Client: The target is an HTH LytTR-type domain-containing protein from Flavobacteriaceae.

Its sequence: MNTLRCLLADDEPIARQILENYIKDIPNLQLIASCKNALEVMEVLQKESEEKFIFVKSDKKIIKLNFDDITHIEAYGNYIKIYIDTVILTPQTLSDFLEKLPDDFIRIHKSFVVNFKHLKLIDGNQFVLNTNVKLPIGKSYRKAITEKIG

The starting nanobody: QVQLQESGGGLVQAGGSLRLSCAASGHTGRIGVIGWFRQAPGKEREFVGAIYWSSGSTSYADSVKDRFTISRDNAKNTVYLEMNNLKPEDTAVYYCAALRRSNLAIDDLEDAGYWGQGTQVTVSS

Predicted starting complex, target first:
Amino acid sequence: MNTLRCLLADDEPIARQILENYIKDIPNLQLIASCKNALEVMEVLQKESEEKFIFVKSDKKIIKLNFDDITHIEAYGNYIKIYIDTVILTPQTLSDFLEKLPDDFIRIHKSFVVNFKHLKLIDGNQFVLNTNVKLPIGKSYRKAITEKIG
Amino acid sequence: QVQLQESGGGLVQAGGSLRLSCAASGHTGRIGVIGWFRQAPGKEREFVGAIYWSSGSTSYADSVKDRFTISRDNAKNTVYLEMNNLKPEDTAVYYCAALRRSNLAIDDLEDAGYWGQGTQVTVSS
């Protein structure tokens, strides 16, 4: 069941509270903001724009990474390797970084996350990217891949 | 962003049955797996079972296989743990945990970022 994200706007505090209470009782609605004027509405709509990129720190630089350019991510000691047309190293865990990524990014191994948009094929226990890079699928992740594909 | 709340715990006689609920709220469209864990006094937290949100496929620990059933109610964003033929060794605090759709590996549930507060189950002789 899809959850509809809703925003309410009313300049009367009591009216807002009544509407907030109604929305809480509707199981497929999620209230994301309660606004008192049009300016607040516009601010919320701007923040709720779909993100297509992320910023990471690497070698004292802040780097903008477009999600569609990332093919896969590899755990590497206290760092992760983020693979685009080059390799970006940044200090964090694979799990922490994955939480910031869209659902197209799937963990296939304790050491690897892949972007399903870059999938060429799956061959036995290997995930093959459009670049022909072959990545292992961990035993614990085989069911997870089946669940993603459907 | 995903919040989990367990309910349905209580005192039950050995051989009895009890149904726990794990209600999910917030960004529930991102949920991939819901799992149940339990922790008895003085023991390590242990896996009980899990359900894949999309397919409804389930997995269970050997110790509760054939006695416990996990199910999902799509309309209520709620997962249930039906516990039958309860034994005193099932006495524990029961927790639910969630993984996002980006990580569907049940082995990673123990390190999940989303946990409920727990509900006490006590099974008397």

Consultant: All the structures and binding effects we discuss come from computation, not experiment.

Client: The first step changes the binder's Ser55 to Tyr in CDR2 and Tyr114 to Trp in CDR3. What happens?

Consultant: Predicted binding is reduced. Both edits add aromatic bulk, but neither the start nor the variant has a reliable placement on the target, so contacts cannot explain the loss. The start remains our baseline, the design each step builds on.

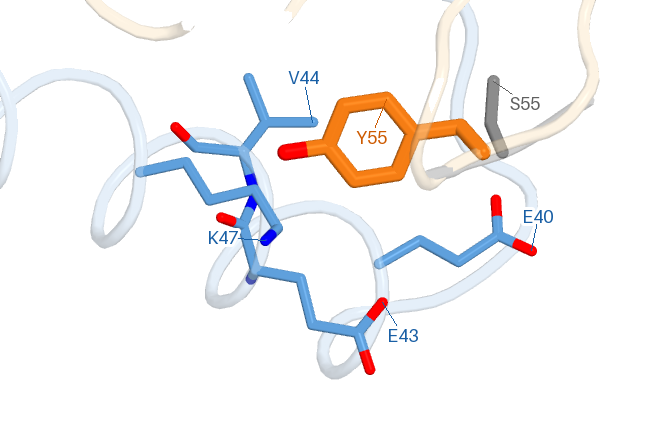
Ser55 to Tyr, with the old binder laid onto the new pose, showing the old side chain in gray, the new in orange, and target Glu40, Glu43, Val44 and Lys47 in blue. Here and below, any dashes link polar atoms that lie close in one sampled model; some don't hold up in repeat predictions, and the text doesn't count them.

Client: What about Arg100 to Lys, in CDR3?

Consultant: The modelled interaction gets weaker. Lysine keeps the positive charge with fewer hydrogen-bond donors, but the binder's position stays uncertain. The edit is dropped.

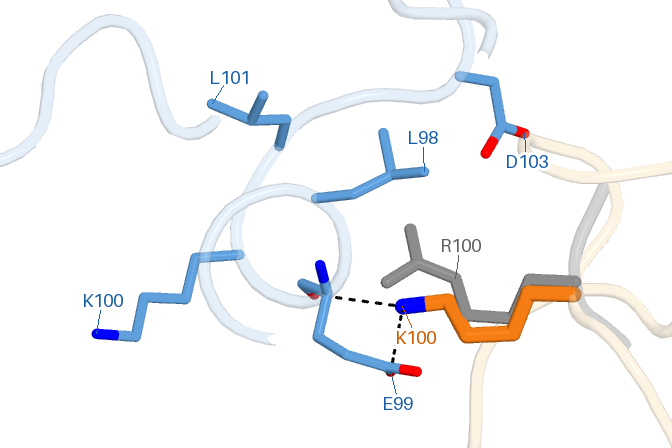
Arg100 to Lys, with target Leu98, Glu99, Lys100, Leu101 and Asp103.

Client: And Ser55 to Arg?

Consultant: That reduces predicted binding, so serine stays. A long, charged side chain replaces a small polar one without producing a trustworthy pose.

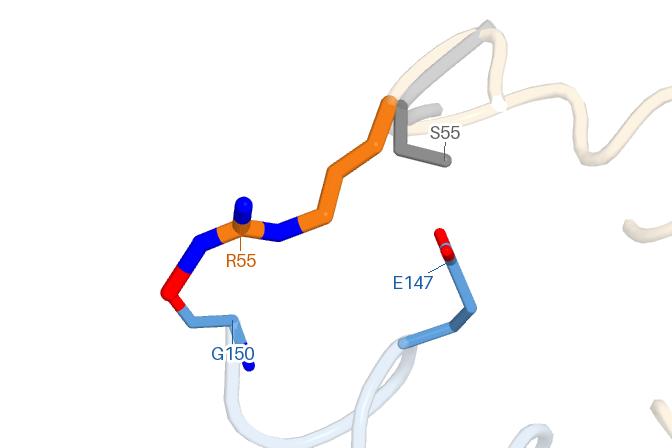
Ser55 to Arg, with target Glu147 and Gly150.

Client: How does Tyr52 to Arg in CDR2 fare with Ser102 to Leu in CDR3?

Consultant: The pair weakens the modelled interaction and is discarded. An aromatic ring gives way to a charge, and a hydroxyl to a hydrophobic branch, but I cannot tell which matters.

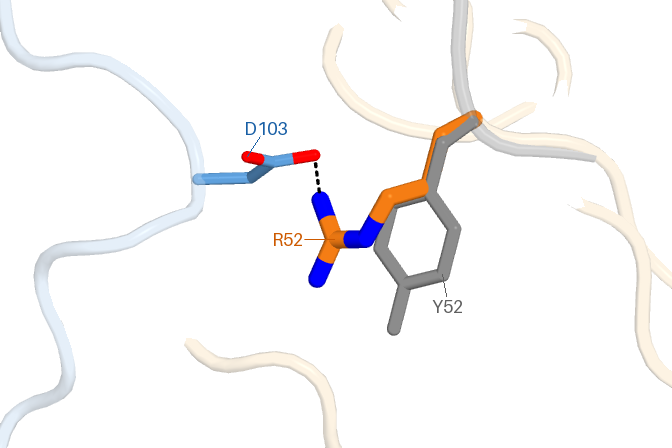
Tyr52 to Arg, with target Asp103 and the old binder laid onto the new pose.

Client: Next are Asn103 to Leu and Asp108 to Ile, both in CDR3.

Consultant: Predicted binding is reduced, and the baseline holds. The loop becomes more hydrophobic, yet finds no dependable place on the target.

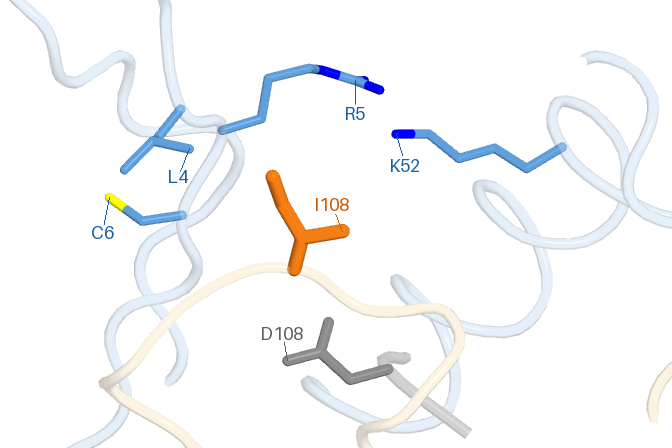
Asp108 to Ile, with target Leu4, Arg5, Cys6 and Lys52 and the old binder laid onto the new pose.

Client: What comes of Arg30 to Ile in CDR1, plus Asp107 to Lys in CDR3?

Consultant: A weaker modelled interaction, so neither is kept. One edit removes a positive charge and the other reverses a negative one, with the pose too uncertain to identify partners.

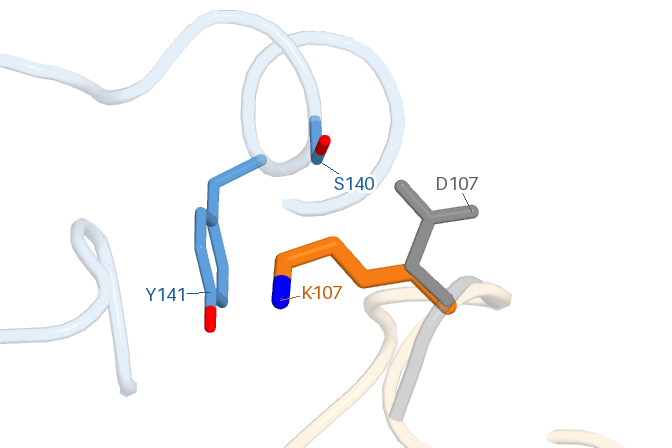
Asp107 to Lys, with target Ser140 and Tyr141.

Client: Does Arg101 to Tyr in CDR3 change anything?

Consultant: It reduces predicted binding, and arginine stays. Trading the charge for an aromatic ring leaves the placement unresolved.

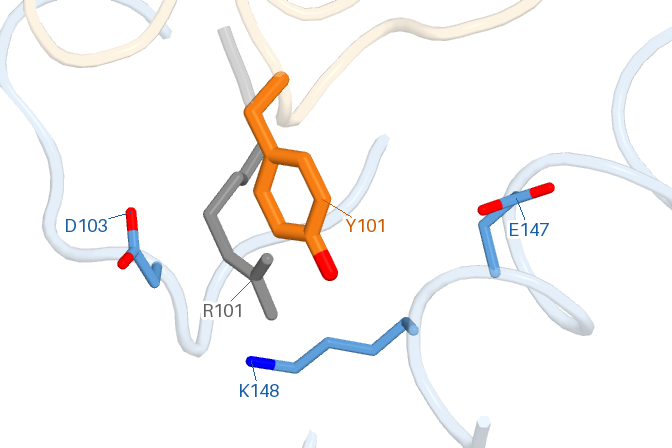
Arg101 to Tyr, with target Asp103, Glu147 and Lys148.

Client: And Asp108 to Gly?

Consultant: The modelled interaction gets weaker. Glycine removes a carboxylate and frees the backbone, but there are no reliable contacts to interpret. The start is still the baseline.

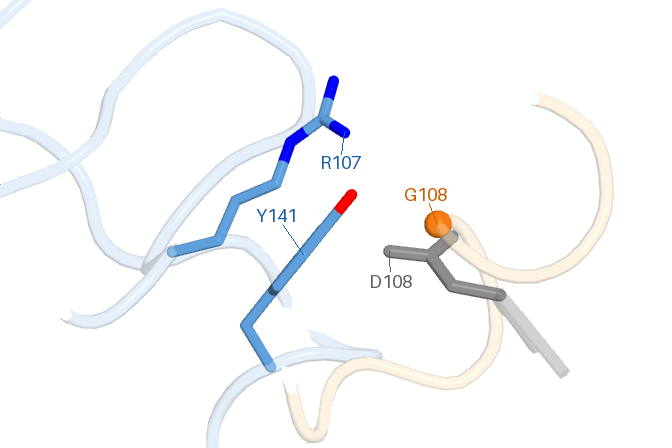
Asp108 to Gly, with target Arg107 and Tyr141.

Client: What about Arg100 to Lys together with Ser102 to Thr?

Consultant: Predicted binding is greatly improved, making this the baseline. The previously unplaced binder now has a well-defined pose. Its Lys100 forms a salt bridge with Glu99 on a target helix. Its Thr102 rests against target Leu98 and Phe105 and makes a backbone-to-backbone hydrogen bond with Arg107 on a target strand.

Since Arg100 to Lys alone loses ground, threonine makes the difference when lysine is present, though it is never tried without it. Threonine's extra methyl group may suit the hydrophobic patch, and its branching may favor the extended backbone that pairs with a strand. Leucine's earlier showing hints that hydrophobicity alone is insufficient, although that variant differs elsewhere too.

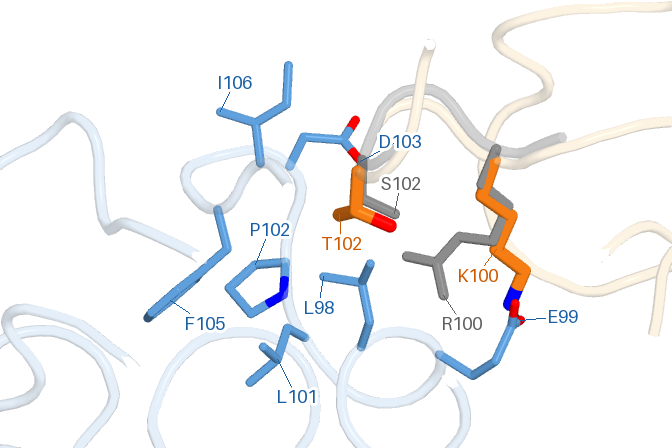
Ser102 to Thr and Arg100 to Lys, with target residues including Leu98, Glu99, Phe105 and Ile106.

Client: Next, Thr102 to Asn and Ala105 to Phe, both in CDR3.

Consultant: The modelled interaction gets much weaker, and both edits are dropped. In the baseline, Thr102 sits on its hydrophobic patch and Ala105 lies against target Tyr141, whereas the variant has no dependable pose. Asparagine's polar amide may suit the patch poorly, or phenylalanine may crowd the tyrosine. This step cannot separate the two.

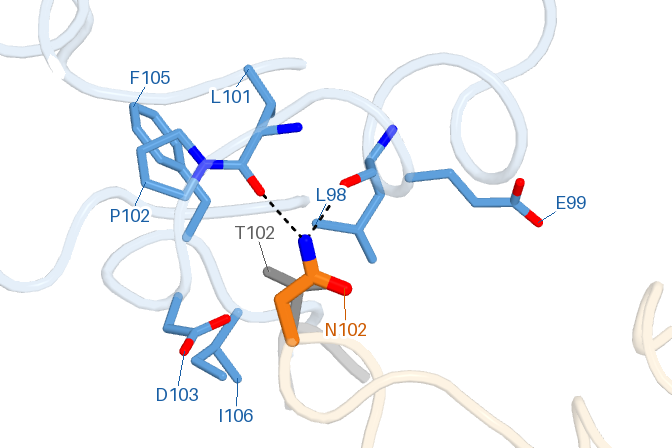
Thr102 to Asn, with target residues including Leu98, Leu101, Phe105 and Ile106.

Client: How about Arg30 to Tyr, with Ser57 to Gly in CDR2?

Consultant: Predicted binding is sharply reduced, so the baseline stands. Beforehand, binder Arg30 only grazes target Asp103, and binder Ser57 just brushes target Lys143 and Glu147. Afterward, the placement is uncertain. Such light contacts do not explain so large a loss, though lost charge attraction or a looser CDR2 might contribute.

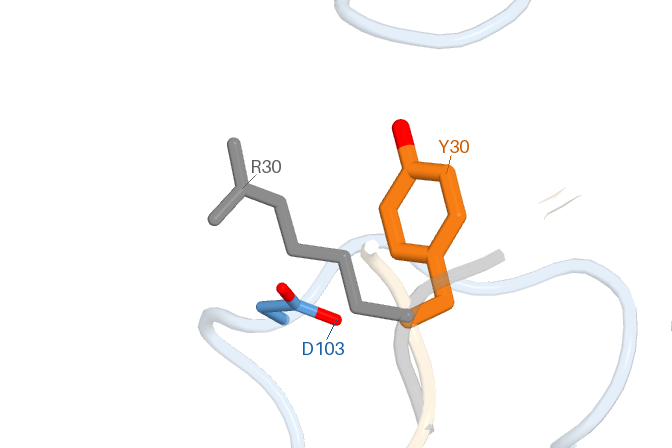
Arg30 to Tyr, with target Asp103 and the variant laid onto the earlier design's pose.

Client: What does Gly113 to Arg do in CDR3?

Consultant: It strengthens the modelled interaction and joins the baseline. Glycine makes no consistent contact. Arginine forms salt bridges with target Asp96 and Glu99, lies against both, and hydrogen-bonds to target Ser95, including its backbone. As the only edit, it earns the credit, probably because a long, positive side chain with several donors complements this acidic stretch of helix.

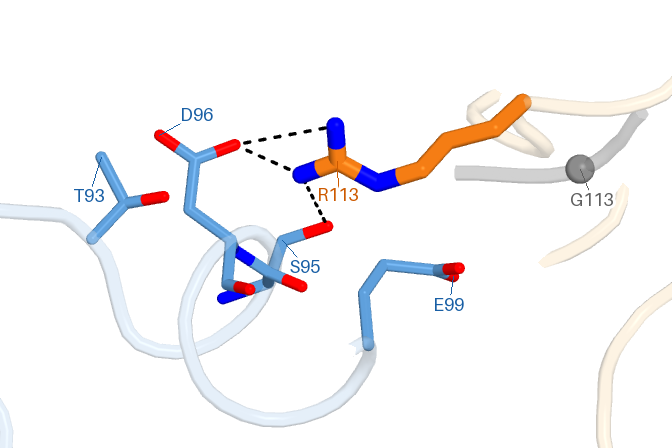
Gly113 to Arg, with target Thr93, Ser95, Asp96 and Glu99.

Client: And Val33 to Leu in CDR1, alongside Arg101 to Lys?

Consultant: Predicted binding is improved, and both edits carry forward. Binder position 33 has no stable target contact with either side chain. Binder Arg101 touches target Asp103 and forms a salt bridge with it, but also sits near the like charge of target Lys148. Lys101 still touches Asp103, loses the salt bridge, and gains a backbone hydrogen bond with Lys148.

Less repulsion and the new bond may outweigh the lost bridge, or leucine may help from within the binder. Neither edit can take sole credit.

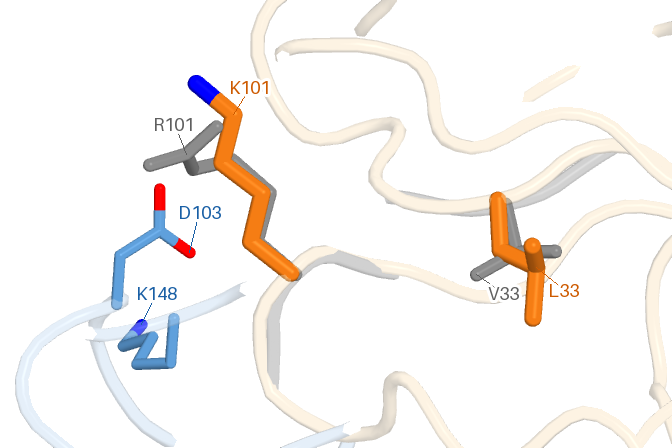
Arg101 to Lys and Val33 to Leu, with target Asp103 and Lys148.

Client: What happens with Arg113 to Trp and Tyr114 to Phe?

Consultant: The modelled interaction becomes far weaker, and the baseline is retained. There, Arg113 engages target Ser95, Asp96 and Glu99, while Tyr114 leans on that same glutamate and hydrogen-bonds to it. The variant cannot be placed reliably. Tryptophan lacks the charge and phenylalanine the hydroxyl, so losing polar partners for the acidic helix is a plausible cause, with each edit's share unknown.

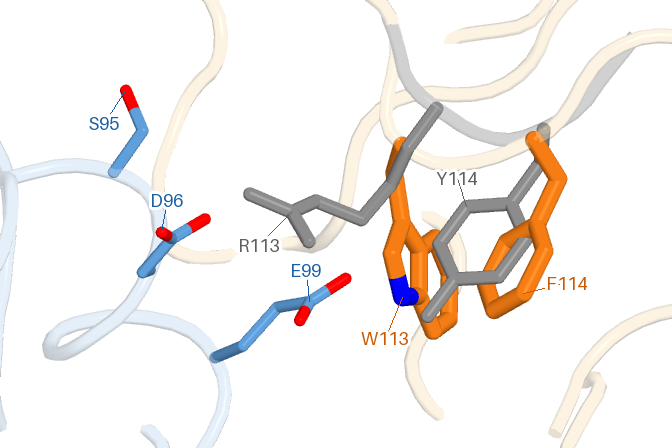
Arg113 to Trp and Tyr114 to Phe, with target Ser95, Asp96 and Glu99.

Client: How do Ala105 to Trp and Asp107 to Ser fare?

Consultant: Predicted binding is greatly reduced, and neither edit is kept. Alanine touches target Tyr141, and tryptophan reaches both it and target Ser140. Binder Asp107 rests against Ser140, but its serine replacement has no steady partner.

Contacts also shift elsewhere. Binder Asn103 gains contact with target Leu98, and binder Asp108 gains a salt bridge with target Arg107. However, Asp108 loses its hydrogen bond and packing with Tyr141, and binder Lys101 loses its backbone hydrogen bond with target Lys148. The bulky ring or the missing aspartate may push the loop into a poorer fit despite the new contacts.

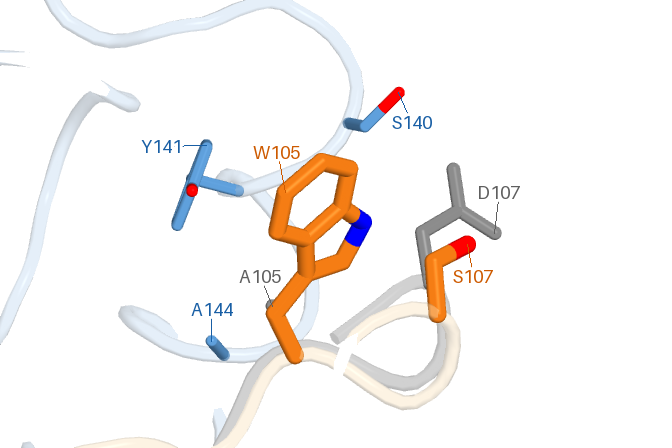
Ala105 to Trp and Asp107 to Ser, with target Ser140, Tyr141 and Ala144.

Client: Which design comes out best overall?

Consultant: The one carrying Val33 to Leu, Arg100 to Lys, Arg101 to Lys, Ser102 to Thr and Gly113 to Arg. Its predicted binding is greatly improved over the start, and its interface is modelled with confidence.

Its sequence: QVQLQESGGGLVQAGGSLRLSCAASGHTGRIGLIGWFRQAPGKEREFVGAIYWSSGSTSYADSVKDRFTISRDNAKNTVYLEMNNLKPEDTAVYYCAALKKTNLAIDDLEDARYWGQGTQVTVSS

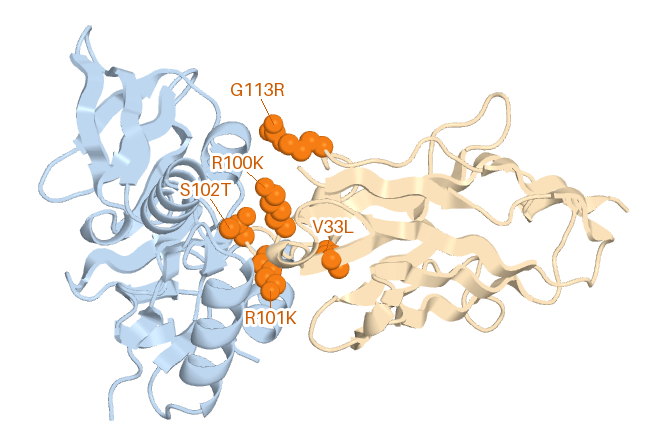
The whole final complex, with the target pale blue, the binder pale orange, and side chains that differ from the start as orange spheres.

Client: So what does this target want from a binder?

Consultant: The predictions favor an interface carried mainly by CDR3. Facing the target's acidic Asp96 and Glu99, they favor positive charges and hydrogen-bond donors, supplied by binder Lys100, Arg113 and Tyr114. At target Leu98 and Phe105, they favor the compact, branched Thr102, whose backbone pairs with target Arg107. Threonine at 102 and arginine at 113 have the clearest individual support.

Other preferences rest on paired edits or the final model alone. Binder Lys101 spans target Asp103 and Lys148, while hydrophobic binder Leu104 nestles among target Ile106, Ala144, Glu147 and Lys148. The binder's small Ala105 and hydrogen-bonding Asp108 meet target Tyr141. Outside CDR3, binder Arg30 now forms a salt bridge with target Asp103, and binder Tyr52 and Ser55 engage target Glu147.

The predictions argue against stripping the charge and hydroxyl from binder positions 113 and 114. More tentatively, since these edits come with others, they disfavor asparagine at 102, an uncharged residue at 30, and a large aromatic at 105.